Interviewer: An arginine on one helix of our target, an XRE family transcriptional regulator, reaches into the antibody's CDR-L3 and hydrogen-bonds to the backbone of two neighbouring residues.

The target sequence is: METLRETGTESTAHADTVQKNVADIARFLQENFGQRLAAFVAGIEDPKQVGKWCSGQNSPRIDSELRLRAAYQVFRMIALAENPHTARAWMIGMNPQLEDDSPVQAIAEDRHKDVMAAARSYIKGDL

The starting Fv, with VH and VL each numbered sequentially, is: VH: QVQLVQSGAEVKKPGASVKVSCKAFGYTFKGYPMHWVRQAPGQGLEWVGWIVIHLGVANYAQKFQGRVTMTRDTSISTAYMELSRLRSDDTAVYYCARLELPLSYLDIWGQGTMVTVSS VL: DIQMTQSPSSVSASVGDRVTIACRASESISNYLNWYQQRPGKAPQLLIYAANKLQSGVPSRFSGSGSGTDFTLTINSLQPEDFATYYCQQYLYAFLTFGGGTKLEIK

This is the structural model for those sequences.
């Protein structure tokens, strides 16, 4: 039961992430974290760029796009297993599996595999 | 005992700035975001913004964008809110409040800091 | 922004009465709603989170209900310490919005 839920949740989050365009992902992250934290996740200094991504005026560079997509996928994994406000709290909270960094900080540092492993552990109830 | 202790009341003239401090006791300061909420005399609660303490990254309500700065000093477990270009309608009690994770409510509030803006 | 509308803005009641306070969101917020109590001259205190869950130490005469856009706070058998202002607050997204408040006064 828990293994099937975990596998189904991750597969659903991955499929959803692949299907969304980057403007919608940026808008989702801006709504759930605020523009400045979304910019932090993407590894950029100017929060106004997030707004331009949301409107489709600009597109993020590949490194920023990969960070946005990683953040979206992890958020969706936790939200499907629990709920969106728990996902937001988990993403910004300090995490021992990430050396006390938050998942958003780890994603900004391109530590996506570590964040995915931490998310899987959380869904299993290990954290 | 878990508590938030704020700086004392301030009287300012229009156009000035004010910086309110909020010192945390009895918990791991870095572990919880801090929100700022204000209340004009006889009025309701108004959200000003929040800061993720361990990151030092803040988000502000649109109304305050460009006039408010939220910072912290983790070495003394203290959060700050600075509001610039003060107007008479900024007269309010300003509260800091801790966000409880993961349940997402403001569980511990400071005592409030009265900021009076008058000519 | 999500607008939160409380009604009534004030209510007069006697000790022992049952009081119901309404809160309406301008869009669906599921159950992401908190209720706070503010006594005169004091900071707000959490009463209810997730629409219907009582915070530790809150008396059972308080209850919350609703989901989506319409929510209620109910106080059964009103006590003298319950005369205060009550605020709902949504947390669906990263920004918070409070209702305008409902002042509960002794008759």
């Amino acid at each position: 039961m828990e293994t099937l839920r975990e596998t189904g949740t991750e597969s659903t989050a991955h499929a959803d992430t692949v299907q969304k365009n980057v403007a919608d992902i940026a808008r989702f992250l801006q709504e759930n974290f605020g523009q400045r934290l979304a910019a932090f996740v993407a590894g950029i200094e100017d929060p106004k760029q997030v707004g331009k991504w949301c409107s489709g005026q600009n597109s993020p560079r590949i490194d920023s796009e990969l960070r946005l997509r990683a953040a979206y996928q992890v958020f969706r994994m936790i939200a499907l297993a629990e709920n969106p406000h728990t996902a937001r709290a988990w993403m910004i909270g300090m995490n021992p599996q990430l050396e006390d960094d938050s998942p958003v900080q780890a994603i900004a540092e391109d530590r996506h595999k570590d964040v995915m492993a931490a998310a899987r552990s959380y869904i299993k109830g290990d954290l | 005992q878990v508590q938030l202790v704020q700086s004392g009341a301030e009287v300012k003239k229009p156009g000035a700035s004010v910086k309110v401090s909020c010192k945390a006791f009895g918990y791991t300061f870095k572990g919880y975001p801090m929100h700022w909420v204000r209340q004009a005399p006889g009025q309701g609660l108004e959200w000003v913004g929040w800061i993720v303490i361990h990151l030092g990254v803040a988000n502000y309500a649109q109304k305050f964008q460009g006039r408010v700065t939220m910072t912290r000093d983790t070495s003394i477990s203290t959060a700050y809110m600075e509001l610039s270009r003060l107007r008479s309608d900024d007269t309010a009690v300003y509260y800091c409040a801790r966000l409880e994770l993961p349940l997402s409510y403001l569980d511990i509030w400071g005592q409030g800091t009265m900021v009076t803006v008058s000519s | 922004d999500i607008q939160m509308t409380q009604s009534p803005s004030s209510v007069s009641a006697s000790v022992g009465d049952r009081v119901t306070i309404a809160c309406r969101a301008s869009e669906s917020i599921s159950n992401y709603l908190n209720w706070y109590q503010q006594r005169p001259g004091k900071a707000p205190q959490l009463l209810i989170y997730a629409a219907n869950k009582l915070q530790s130490g809150v008396p059972s005469r308080f209850s919350g209900s609703g989901s989506g856009t319409d929510f209620t706070l109910t106080i059964n058998s009103l006590q003298p310490e319950d005369f205060a202002t009550y605020y709902c607050q949504q947390y669906l997204y990263a920004f918070l919005t409070f209702g305008g408040g409902t002042k509960l006064e002794i008759k």

What surrounds that arginine?

Designer: That is target R88, in a mostly helical site. VL lies against target E31 to F33, P84 and H85, while VH covers a largely hydrophobic stretch that includes target L37, F40, I92 and M94. The structures and binding effects are all model predictions, so experiments might show something different.

Interviewer: Say we engineer VL Y93E into the binder. Gain, loss, or no real change in binding?

Designer: A predicted loss. The CDR-L3 tyrosine rests against target E31, and with glutamate there is no reliable pose. Two neighbouring negative charges may repel each other. The starting design remains the parent sequence, the one each step builds on.

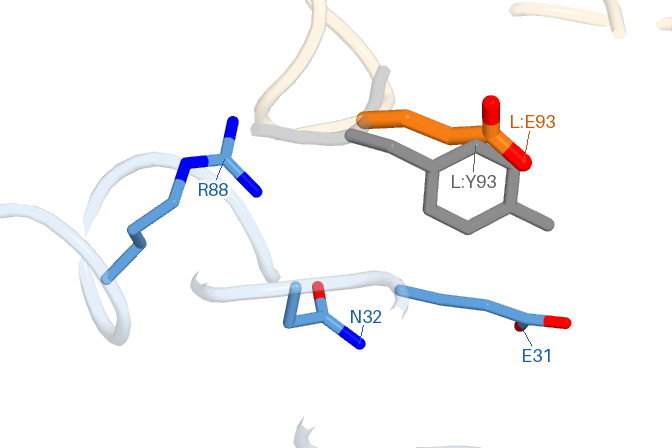
VL Y93E near target E31, N32 and R88, with the old side chain gray, the new one orange and target residues blue. Each close-up shows one of several predicted models, with close polar atoms joined by dashes; only those that persist from model to model count as bonds in the text.

Interviewer: Would VH K30W make the binder better?

Designer: Probably not; it looks far worse. This CDR-H1 lysine lies against target M94, and the tryptophan variant cannot be placed with confidence. A rigid indole may not fit where a flexible chain does. We keep lysine.

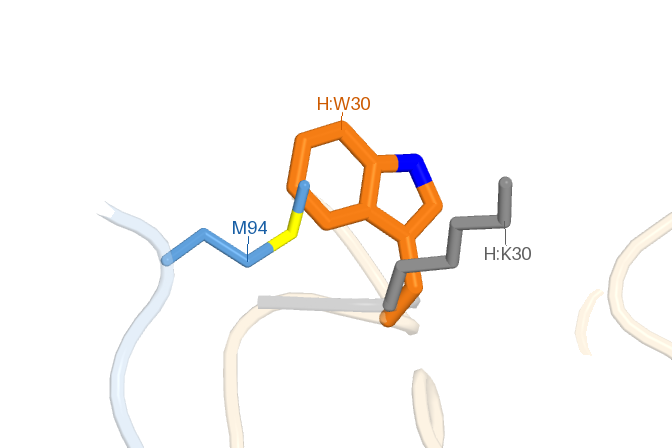
VH K30W beside target M94.

Interviewer: Is VH K30L with VH H54V better, worse, or the same as the parent sequence?

Designer: Far worse, by prediction, so both are dropped. Both original residues touch target M94, and the CDR-H2 histidine also contacts and hydrogen-bonds to target S102. A valine side chain cannot make that bond, but the pose is uncertain and this step cannot divide the blame.

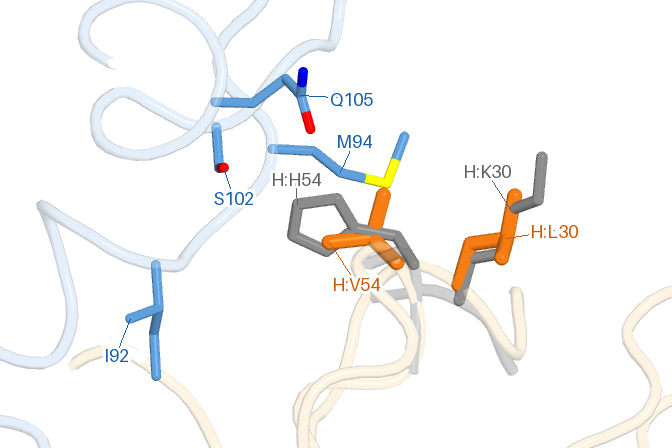
VH K30L and H54V with target I92, M94, S102 and Q105.

Interviewer: If we make VH S104N, do we lose affinity?

Designer: No, we are predicted to gain it. The CDR-H3 serine only grazes target H85 and A89, whereas asparagine settles against H85. Its extra reach probably helps while keeping the position polar. The change enters the parent sequence.

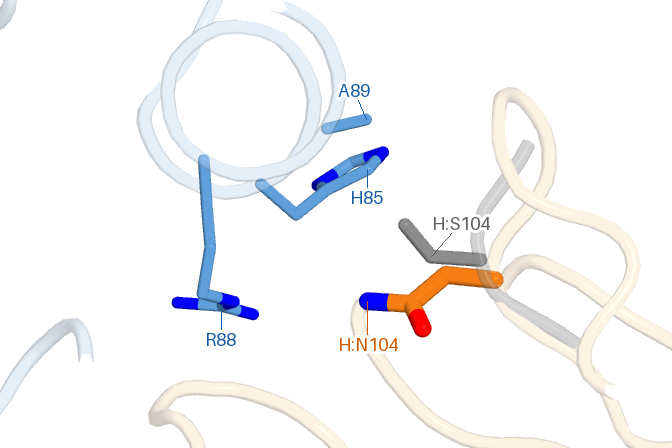
VH S104N with target H85, R88 and A89.

Interviewer: Say we introduce VL Y93Q. Gain, loss, or no real change?

Designer: No real change is predicted, so the parent sequence stands. Tyrosine contacts target E31 and bonds through its backbone to target R88; glutamine only brushes both. That suggests the ring is dispensable, and that the trouble with the similarly sized glutamate is its charge.

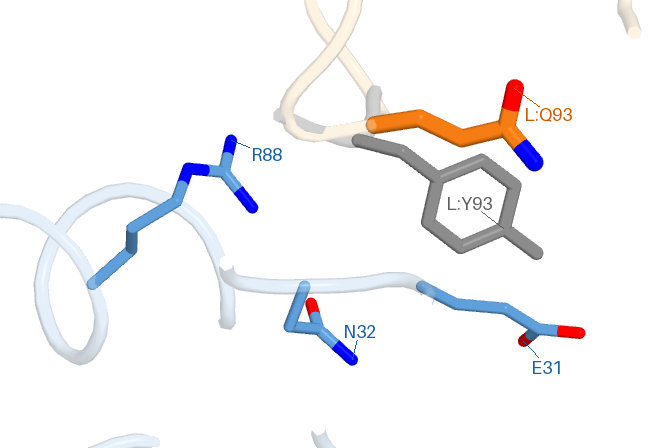
VL Y93Q near target E31, N32 and R88.

Interviewer: Would VH H54F together with VL F95T improve the binder?

Designer: Probably not; it looks much worse, and neither is kept. The histidine touches target M94 and S102, and hydrogen-bonds to S102 and the backbone of target I92. VL F95, in CDR-L3, rests on target G34. The variant has no dependable pose. Phenylalanine lacks histidine's ring nitrogens, which may matter, but either change could be responsible.

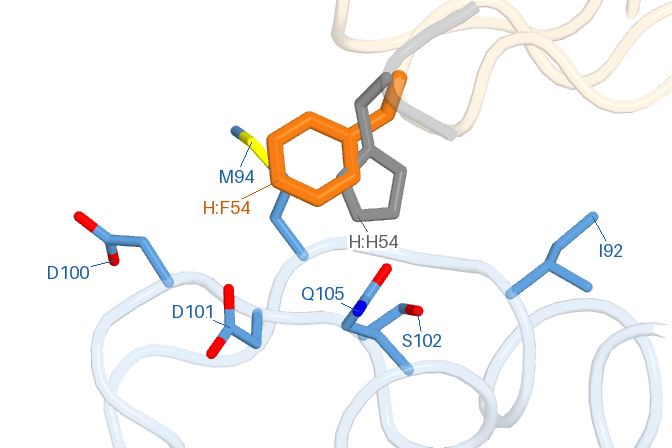
VH H54F among target I92, M94, D100, D101, S102 and Q105.

Interviewer: Is VL Y32H better, worse, or the same for binding?

Designer: Far worse in the prediction. This CDR-L1 tyrosine spreads across target N83, P84 and H85. The smaller, more polar histidine may cover that patch poorly, though there is no trustworthy pose to confirm it. Tyrosine stays.

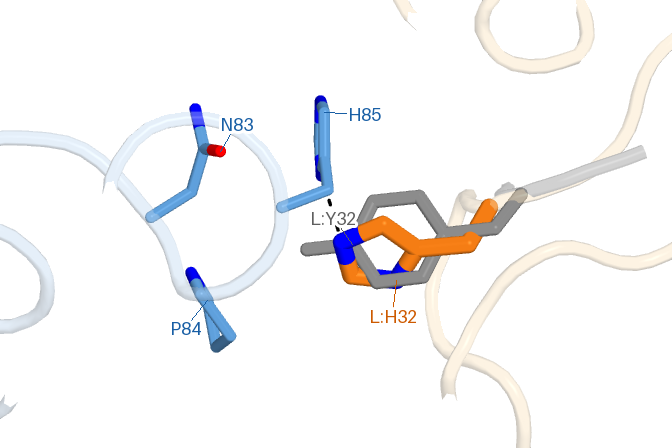
VL Y32H beside target N83, P84 and H85.

Interviewer: If we make VL Y93G, does affinity fall?

Designer: No, the computed affinity rises, and glycine joins the parent sequence. The packing against target E31 and the backbone bond to target R88 fade to glancing contacts, so contacts do not explain the gain. Perhaps glycine lets the loop take a more comfortable shape.

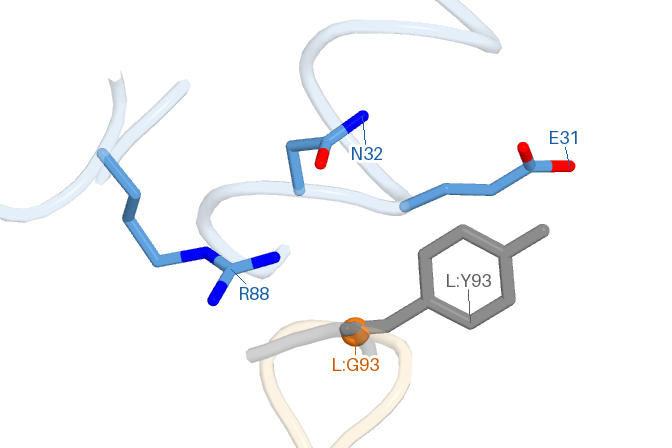
VL Y93G near target E31, N32 and R88.

Interviewer: Say we engineer in VH H54V alone. Gain, loss, or no real change?

Designer: A modelled loss, so histidine remains. Valine still touches target M94 but gives up the contact and hydrogen bond with target S102. VH L55 picks up target V104, apparently without compensating. I infer that VH position 54 needs more than hydrophobic contact.

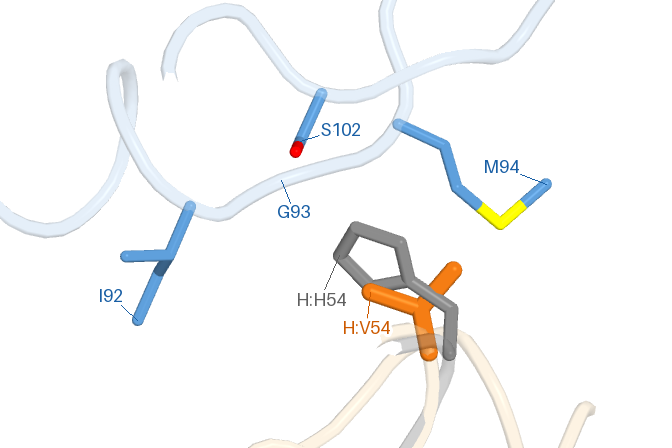
VH H54V with target I92, G93, M94 and S102.

Interviewer: Would VH N104Q make the binder better?

Designer: Probably not; it looks about unchanged. In the current parent sequence, asparagine only skims target H85 and R88. Glutamine lies against target H85 and bonds to its backbone, and the VL Y91 backbone gains a bond to that histidine too. However, the VH A58 backbone loses its bond to target R36. These effects may cancel, and we keep asparagine.

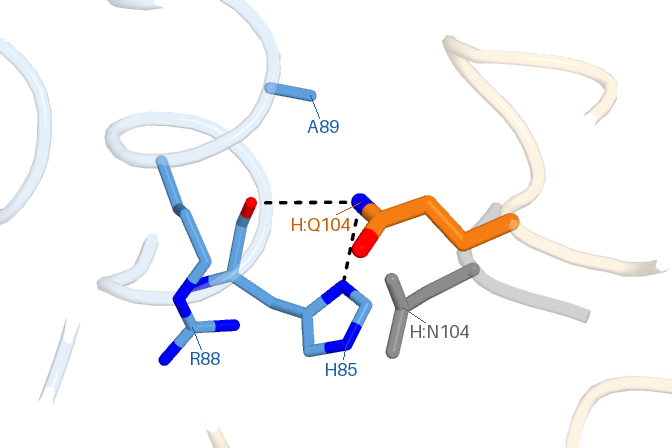
VH N104Q with target H85, R88 and A89.

Interviewer: Is VH P102K better, worse, or the same as the parent sequence?

Designer: Better, as predicted, and it is carried forward. The CDR-H3 proline lightly touches target H85 and A89. Lysine just brushes H85, and the VH A58 backbone bond to target R36 disappears, so the contacts offer no explanation. Relief of proline's backbone constraint is one possibility, and the added charge another.

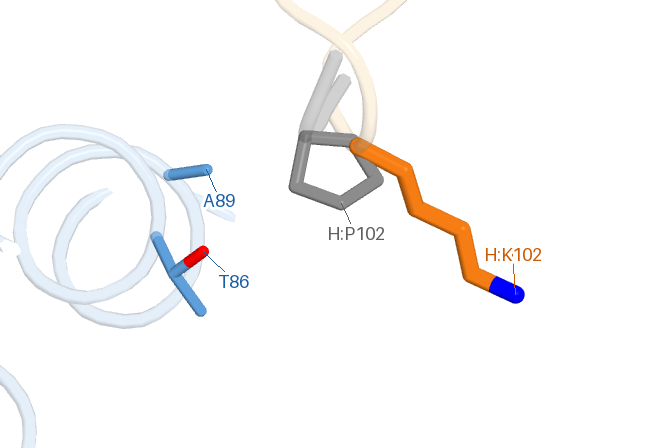
VH P102K near target T86 and A89.

Interviewer: If we make VH P33E and VL F95N together, do we lose affinity?

Designer: No, we expect to gain it, and both enter the parent sequence. The CDR-H1 proline scarcely reaches target I92, while glutamate forms a salt bridge with target R88. In VL, the phenylalanine's contact with target G34 goes, and asparagine finds no steady partner.

Elsewhere, VH W50 shifts from target I92 to target F33, VH K30 leaves target M94, and VH N59 loses its bond to the target F33 backbone. Pairing the arginine's charge is an appealing explanation, but neither change is tested alone.

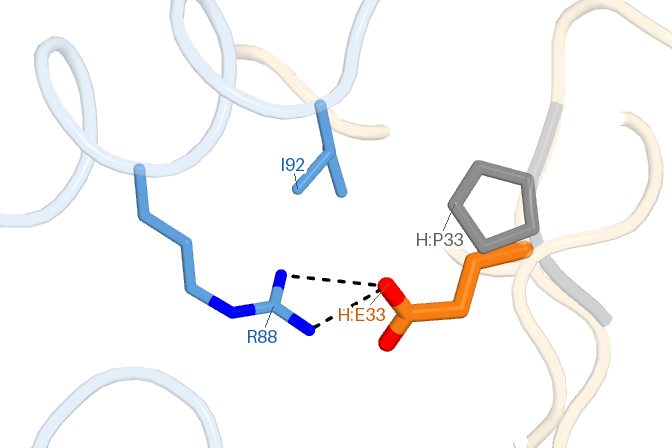
VH P33E with target R88 and I92.

Interviewer: Say we put in VH N59S. Gain, loss, or no real change?

Designer: A large predicted loss, so asparagine stays. By now this CDR-H2 residue only grazes target G34 and Q35, and serine grazes those and target F33. Such faint contacts hardly account for the drop. VH W50 does lose its packing against target F33, so the asparagine may support its neighbours.

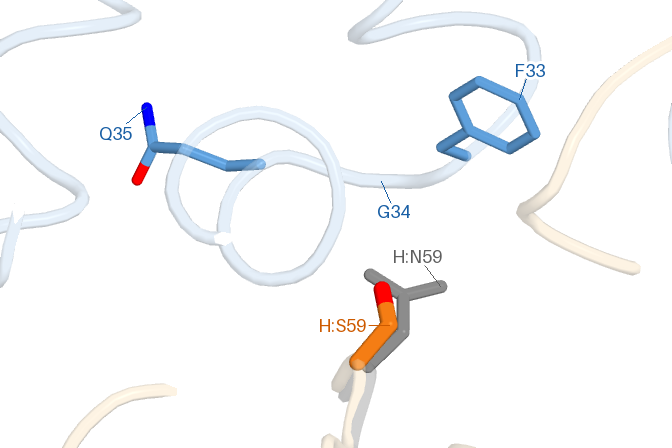
VH N59S beside target F33, G34 and Q35.

Interviewer: Would VH L55G with VH N104M make the binder better?

Designer: Probably not; it looks far worse, and both are discarded. The CDR-H2 leucine sits against target F40 and Q105, while the asparagine has only a slight contact with target H85. No convincing pose emerges for the variant. Removing the leucine side chain could leave a gap, but methionine may contribute too.

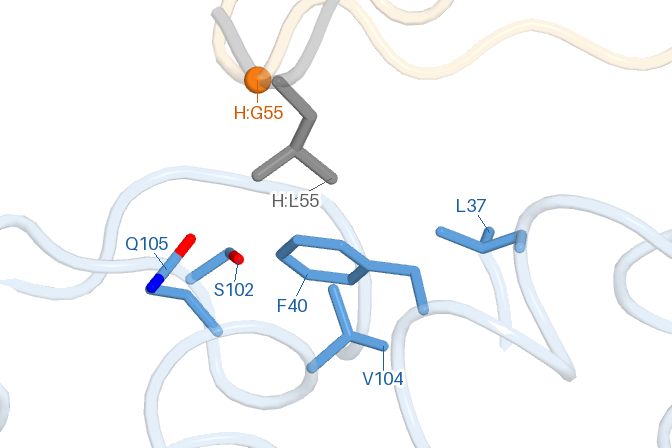
VH L55G among target L37, F40, S102, V104 and Q105.

Interviewer: Is VH L55F better, worse, or the same as the parent sequence?

Designer: Much worse in the model, so leucine stays. Phenylalanine keeps target F40 and trades target Q105 for I92, S102 and V104, while VH H54 loses its bond to the target I92 backbone. The bulkier ring touches more residues but may disturb the polar fit next door.

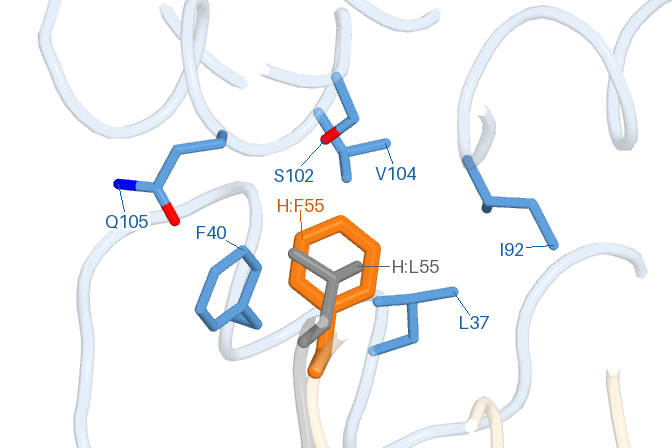
VH L55F among target L37, F40, I92, S102, V104 and Q105.

Interviewer: Which design comes out best overall?

Designer: The one carrying VH P33E, P102K and S104N with VL Y93G and F95N. It is predicted to bind far better than the start, and its modelled interface is confident.

Its sequence is: VH: QVQLVQSGAEVKKPGASVKVSCKAFGYTFKGYEMHWVRQAPGQGLEWVGWIVIHLGVANYAQKFQGRVTMTRDTSISTAYMELSRLRSDDTAVYYCARLELKLNYLDIWGQGTMVTVSS VL: DIQMTQSPSSVSASVGDRVTIACRASESISNYLNWYQQRPGKAPQLLIYAANKLQSGVPSRFSGSGSGTDFTLTINSLQPEDFATYYCQQYLGANLTFGGGTKLEIK

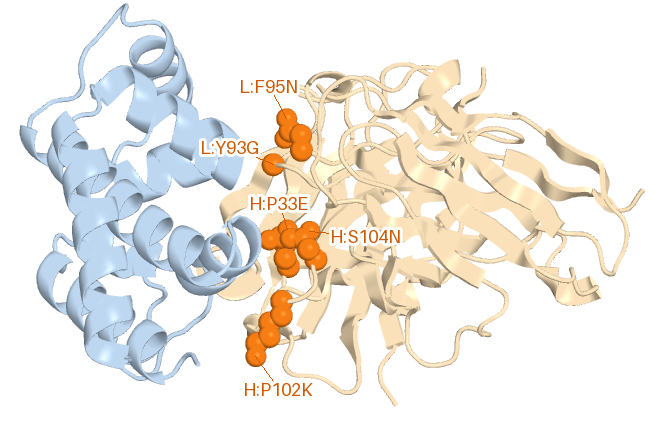
The whole final complex, with the target pale blue, the binder pale orange and side chains that differ from the start as orange spheres.

Interviewer: So what does this target want from a binder?

Designer: The predictions favor a closely fitted CDR-H2. VH H54 supplies a ring that can hydrogen-bond, reaching the target I92 backbone while lying against target M94 and S102. The aliphatic VH L55 and V57 cover target F40, VH W50 meets target F33, and the nearby framework residue VH Y60 rests on target R36.

Around target H85, they favor the aromatic VL Y32 and Y91, with backbone bonds from VL Y91 and L92. VL A94 adds a backbone-to-backbone bond with target E31. Of these positions, only VH 54, VH 55 and VL 32 are probed by changes; the others rest on the structure alone.

They also favor an acid at VH 33 facing target R88, at least alongside asparagine at VL 95. Glycine at VL 93, lysine at VH 102 and an amide at VH 104 are preferred despite little direct contact in the final design.

They argue against an acid at VL 93 near target E31, tryptophan at VH 30, valine at VH 54, phenylalanine at VH 55, histidine at VL 32, and shortening VH N59 to serine, however lightly that asparagine seems to touch the target.